User: How does an antibody grip a site where oily side chains lie among charges of both signs? It has to cover the hydrophobic surface without burying a charge that has no partner. The target is a bacterial HTH domain protein, and the binder is an antibody Fv.

Target sequence: MNVGLNVGLNKTEKKVIEILIENPSVTSVELAEKVGVTKRTIERAFKSLQEKKMIERIGSKRDGNWIVVR

Starting Fv: VH: EVQLVQSGAEVKKPGSSVKVSCKASGYTFNTYLFSWVRQAPGQGLEWMGEIFLLIDKAYYAQKFQGRVTITADESTSTAYMELSSLRSEDTAVYYCARPVGIGDIQEKYWGQGTLVTVSS VL: NFMLTQPHSVSESPGKTVTISCTRSSGSISSHPIQWYQQRPGSAPTTVIYRGSNRASGVPDRFSGSIDSSSNSASLTISGLKTEDEADYYCQSFDGSTNSWVFGGGTKLTVL

Advisor: That takes a match in both shape and charge. Every structure and outcome here comes from prediction rather than measurement. Each mutant is built on the best design so far, the incumbent, and compared with it. Numbering is sequential along each chain.

User: Light-chain P33 rests against target I67. Would you expect P33S to loosen the binder's hold?

Advisor: No, the predicted hold is about the same, so the starting design remains the incumbent. Serine only grazes target E56 and I58, suggesting that the proline contact is dispensable.

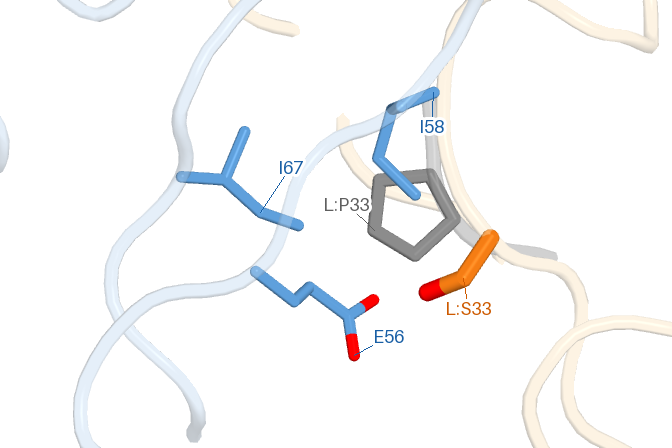
Light-chain P33S near target E56, I58 and I67, with the old side chain gray, the new one orange and target residues blue. These views use one predicted model apiece and draw its polar contacts as dashes; a bond that most other predictions lack is treated as absent in the text.

User: Heavy-chain I55, in CDR-H2, lies against K14 and E18 on a target helix. Is binding better after I55L, or not?

Advisor: Not better; predicted binding is level, and isoleucine stays. Leucine adds target I17, but the pose shifts and heavy-chain I102 loses target V7, perhaps an even trade.

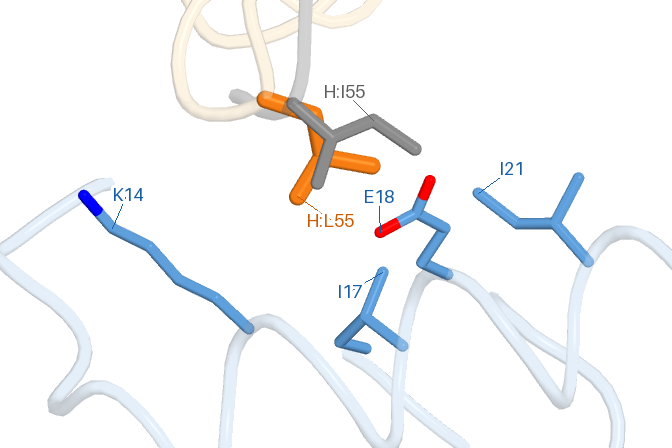
Heavy-chain I55L beside target K14, I17, E18 and I21.

User: Heavy-chain Y59 touches target I21 and E22, hydrogen-bonding to the latter. Does Y59W improve binding?

Advisor: No, modelled binding stays about the same, so tyrosine remains. Tryptophan makes the same contacts, and either aromatic hydrogen-bond donor seems to serve.

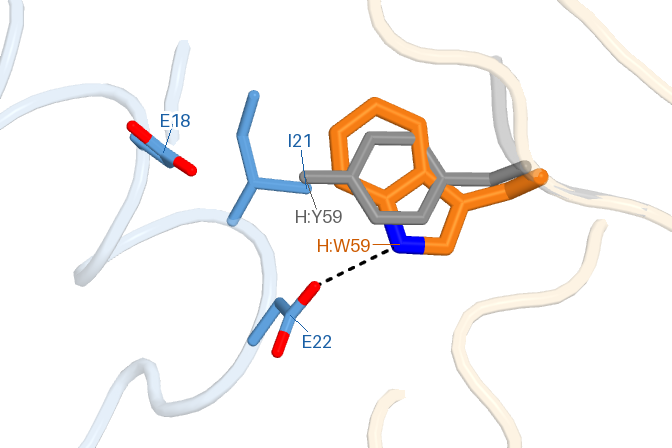
Heavy-chain Y59W beside target E18, I21 and E22.

User: Heavy-chain L33, in CDR-H1, leans on target R70. Would you expect L33I to loosen the hold?

Advisor: No, the computed hold is essentially unchanged, and leucine stays. Isoleucine also meets R70, which apparently accepts either branching pattern.

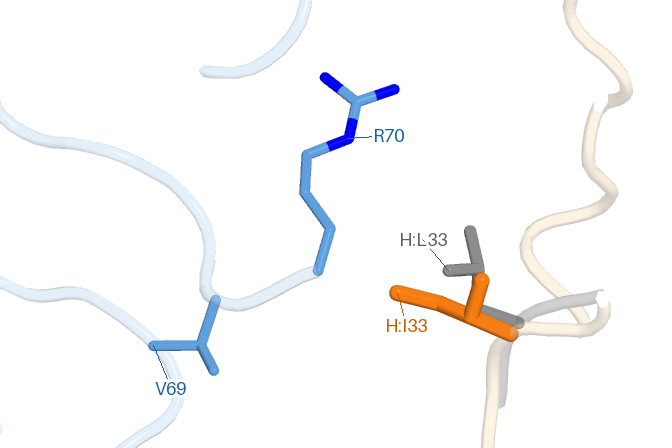
Heavy-chain L33I near target V69 and R70.

User: Heavy-chain K57 lies along target E18 and forms salt bridges with it and E22. Is binding better after K57R, or not?

Advisor: Not better; the prediction is similar, so lysine stays. In a shifted pose, arginine bridges only to E22. Keeping a positive charge near this acidic pair may be enough.

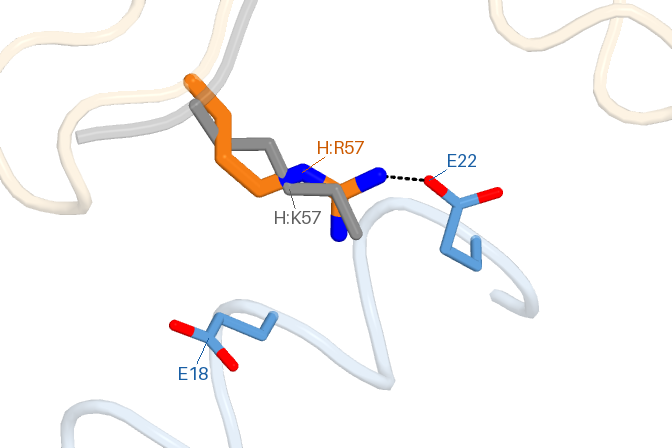
Heavy-chain K57R with target E18 and E22.

User: Heavy-chain G103, in CDR-H3, shares a backbone-to-backbone hydrogen bond with target K53. Does G103T make the Fv bind better?

Advisor: No, predicted binding stays about the same, and glycine remains. The pose moves and threonine finds no steady contact, so that bond looks nonessential.

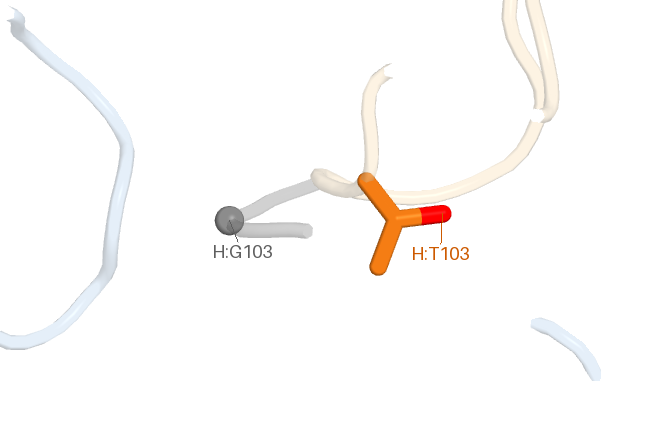
Heavy-chain G103T, with the old binder laid onto the new pose.

User: Heavy-chain L53 has no lasting contact with the target. Would you expect L53W to loosen the hold?

Advisor: No, the modelled hold is much the same, and leucine stays. Tryptophan finds no steady partner either. Heavy-chain K57 loses its packing against target E18 and its bridge to E22, at no apparent cost.

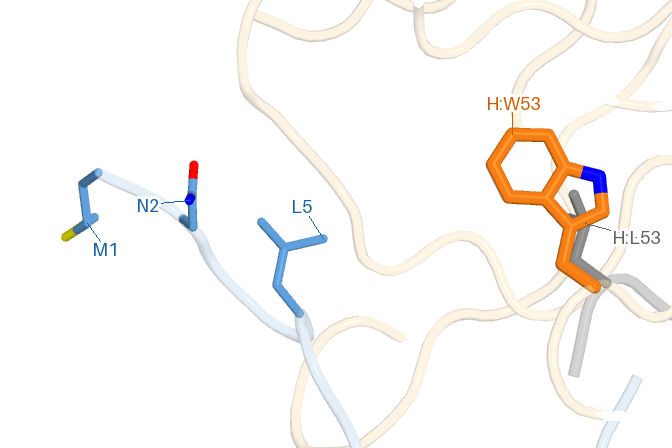
Heavy-chain L53W near target M1, N2 and L5.

User: Heavy-chain D56 also lacks a steady target partner. Is binding better after D56M, or not?

Advisor: Not better; it is predicted to be level, so aspartate stays. Methionine remains unengaged, while heavy-chain K57 stops lying against target E18. The aspartate's charge seems to matter little.

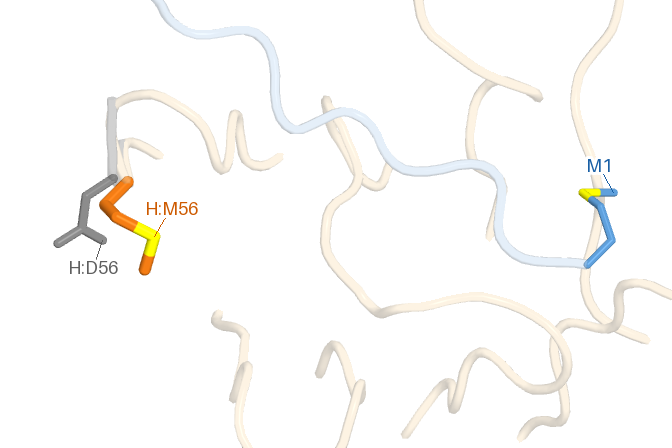
Heavy-chain D56M near target M1.

User: Heavy-chain P99, in CDR-H3, makes no consistent target contact. Does P99L improve binding?

Advisor: Yes, predicted binding goes up, and this mutant becomes the incumbent. Leucine reaches target R70, the pose adjusts, and light-chain R51 gains contact with target V69. Covering the arginine's hydrocarbon stem probably helps, though removing proline's backbone constraint could also contribute.

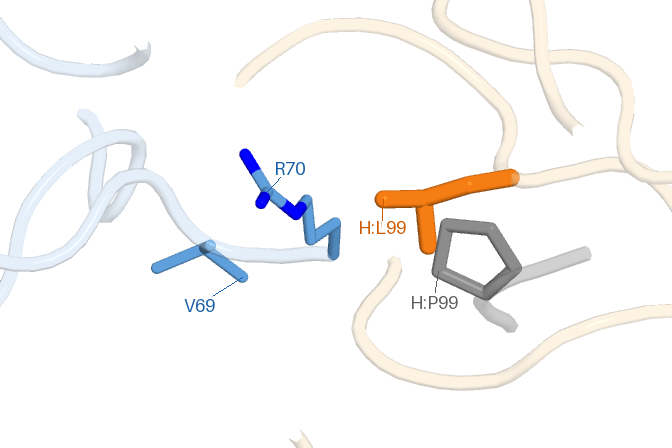
Heavy-chain P99L beside target V69 and R70.

User: Light-chain N99, in CDR-L3, now hydrogen-bonds to target R70. Would you expect N99H to loosen the hold?

Advisor: Yes, it loosens in the prediction, so asparagine stays. Histidine lies against target I21 instead, and the shifted pose separates heavy-chain F52 and light-chain F94 from R70. The bulkier ring seems to disturb the arrangement around that arginine.

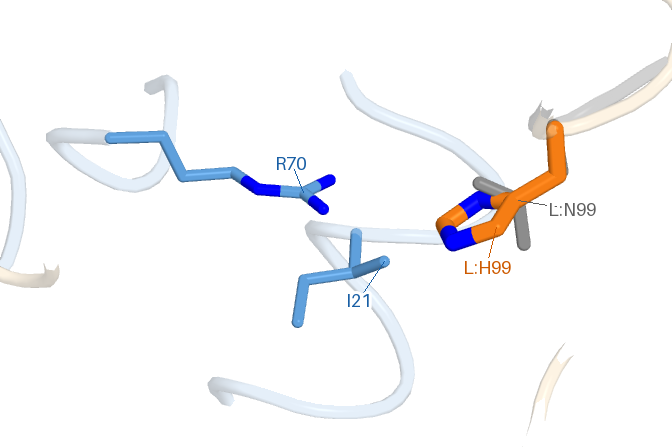
Light-chain N99H near target I21 and R70, with the old binder laid onto the new pose.

User: Heavy-chain K108 only brushes target R70. Is binding better after K108Q, or not?

Advisor: It's predicted to be worse, and lysine stays. Glutamine has no steady contact, heavy-chain Y59 loses its packing against target E22, and light-chain R51 loses its bridge to target E56. Lysine may help position the interface, though its own faint contact hardly explains the drop.

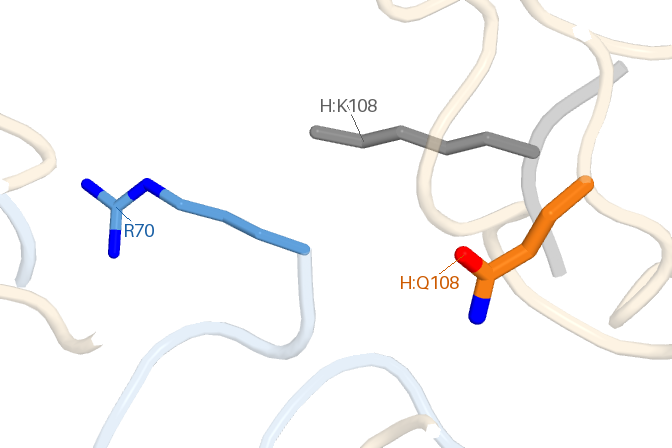
Heavy-chain K108Q near target R70.

User: Light-chain R51, in CDR-L2, forms a salt bridge with target E56 and touches V69. Does R51N make the Fv bind better?

Advisor: No, it is expected to bind worse, so arginine stays. The mutant cannot be placed reliably on the target, leaving its contacts unknown. A short, neutral side chain cannot make that salt bridge, which is a plausible cause.

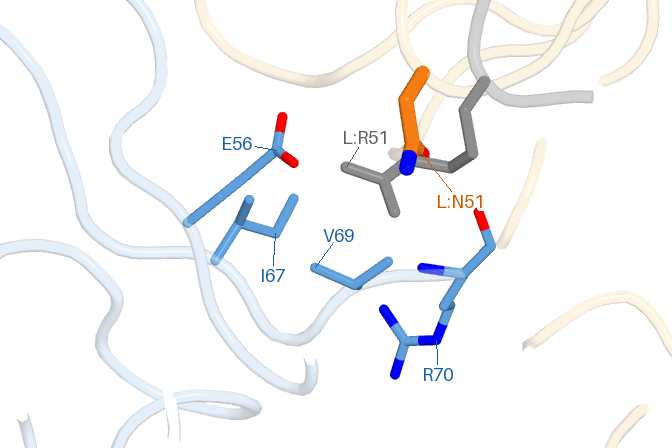
Light-chain R51N with target E56, I67, V69 and R70.

User: Light-chain W101, in CDR-L3, sits against target R70. Would you expect W101P to loosen the hold?

Advisor: Yes, the modelled hold loosens, and tryptophan stays. Proline has no steady target contact. As the pose shifts, light-chain N99 gains packing and a backbone hydrogen bond with R70, but heavy-chain F52 leaves it. Aromatic faces suit arginine's flat, charged group, and those gains apparently cannot replace them.

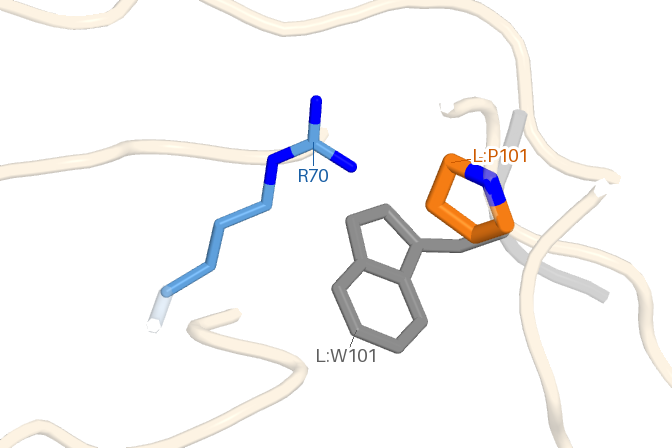
Light-chain W101P beside target R70.

User: Heavy-chain Y32 touches target M54 and hydrogen-bonds to the backbone of target V69. Is binding better after Y32A, or not?

Advisor: Not better; computed binding is about unchanged, and tyrosine stays. Alanine loses both contacts, while heavy-chain F52 gains target I17 and heavy-chain Y59 loses its hydrogen bond to target E22. The contacts don't readily explain this tolerance.

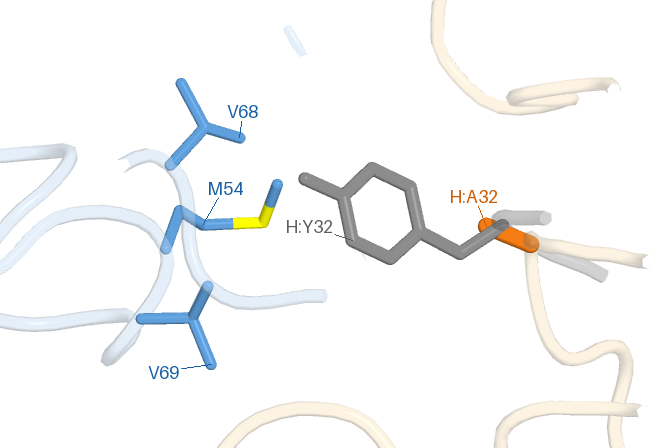
Heavy-chain Y32A near target M54, V68 and V69.

User: Heavy-chain I102, in CDR-H3, contacts target V7, K52 and M54. Does I102Y improve binding?

Advisor: Yes, predicted binding rises, and I102Y joins heavy-chain P99L in the incumbent. Tyrosine keeps target V7 and K52 and trades M54 for L5. Its longer side chain may better reach the hydrophobic loop near the target's N-terminus.

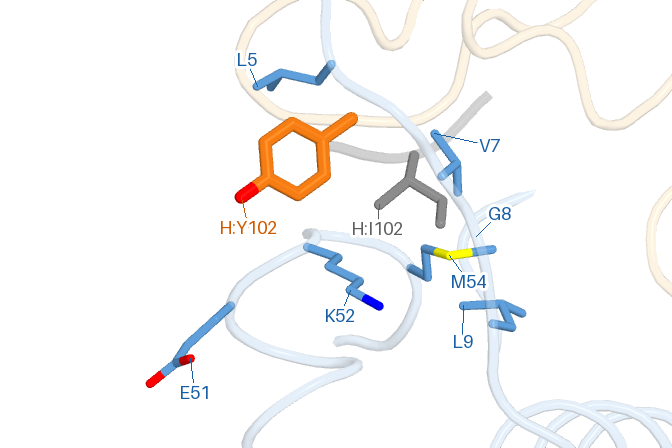
Heavy-chain I102Y among target residues including L5, V7, K52 and M54.

User: Light-chain W101 still rests on target R70. Would you expect W101R to loosen the hold?

Advisor: Yes, the predicted hold weakens, so tryptophan remains. The new arginine hydrogen-bonds to R70's backbone but brings like charges together. In the altered pose, heavy-chain V100 gains target V69 and R70, and heavy-chain F52 trades R70 for I17. Heavy-chain L33 also leaves R70, and heavy-chain Y32 leaves target M54. Repulsion may contribute, but neutral proline also does worse, so the missing indole is the likelier shared cause.

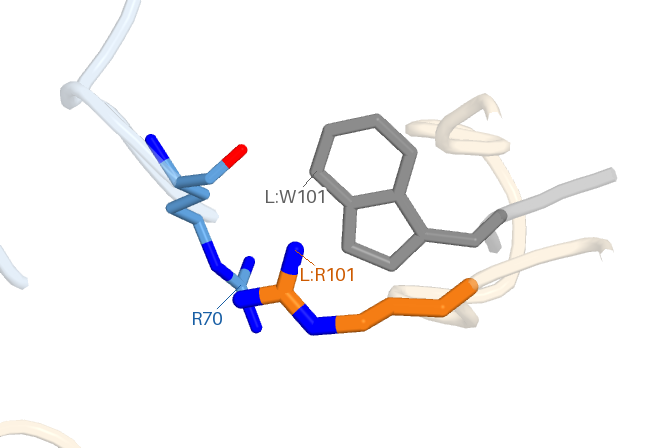
Light-chain W101R beside target R70.

User: Heavy-chain L54, in CDR-H2, meets target L9. Is binding better after L54V, or not?

Advisor: Better, yes, by prediction, and the incumbent takes on L54V. Valine still meets L9, while heavy-chain Q106 loses its packing and hydrogen bond with target K53. The shorter side chain may fit more easily, but the contacts don't account for the gain.

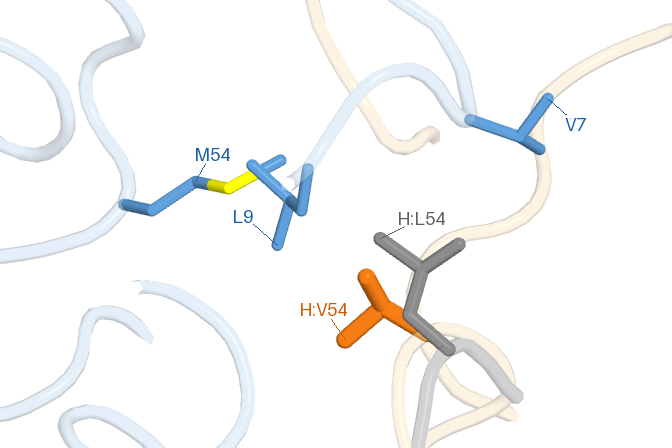
Heavy-chain L54V near target V7, L9 and M54.

User: Heavy-chain I105 has no steady target contact in the incumbent. Does I105G make the Fv bind better?

Advisor: No, modelled binding stays about the same, and isoleucine remains. Glycine is equally unengaged, suggesting that this side chain adds little here.

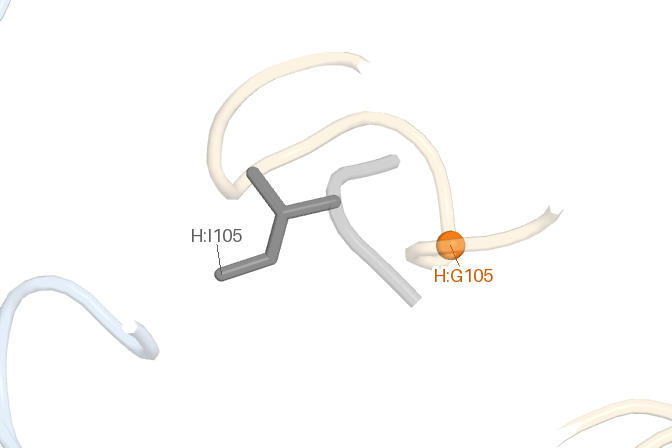
Heavy-chain I105G, with the old binder laid onto the new pose.

User: Which design ranks highest overall?

Advisor: Heavy-chain L54V/P99L/I102Y, with the light chain unchanged. It ranks far above the start in predicted binding, and its interface is modelled with confidence.

Its sequence: VH: EVQLVQSGAEVKKPGSSVKVSCKASGYTFNTYLFSWVRQAPGQGLEWMGEIFLVIDKAYYAQKFQGRVTITADESTSTAYMELSSLRSEDTAVYYCARLVGYGDIQEKYWGQGTLVTVSS VL: NFMLTQPHSVSESPGKTVTISCTRSSGSISSHPIQWYQQRPGSAPTTVIYRGSNRASGVPDRFSGSIDSSSNSASLTISGLKTEDEADYYCQSFDGSTNSWVFGGGTKLTVL

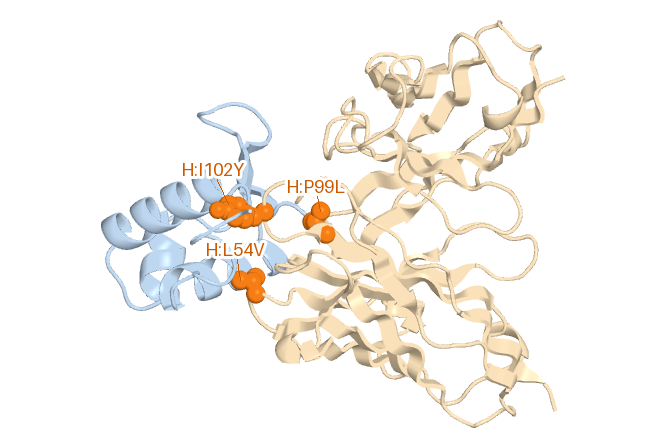
The whole final complex, with the target pale blue, the binder pale orange and the heavy-chain L54V/P99L/I102Y side chains as orange spheres.

User: What does this target want from a binder?

Advisor: The predictions favor enclosing target R70. Heavy-chain E50 supplies the opposite charge, heavy-chain L33 and L99 give aliphatic packing, and heavy-chain F52 joins light-chain F94 and W101 as aromatic walls. Light-chain N99 hydrogen-bonds to that arginine, and heavy-chain K108 to its backbone. The roles of heavy-chain E50 and F52 and light-chain F94 rest on modelled contacts alone.

Farther out, they favor positive charges facing the target's acids: light-chain R51 at E56, and lysine or arginine at heavy-chain 57 near E18 and E22. That target helix also accepts isoleucine or leucine at heavy-chain 55 and an aromatic donor at heavy-chain 59. The target's N-terminal loop suits a compact valine at heavy-chain 54 against L9 and a tyrosine at heavy-chain 102 against L5.

They give no reward for extra bulk at heavy-chain 53 or 56. They argue against neutralizing light-chain R51 or heavy-chain K108, putting histidine at light-chain 99, or giving up the indole of light-chain W101 beside target R70.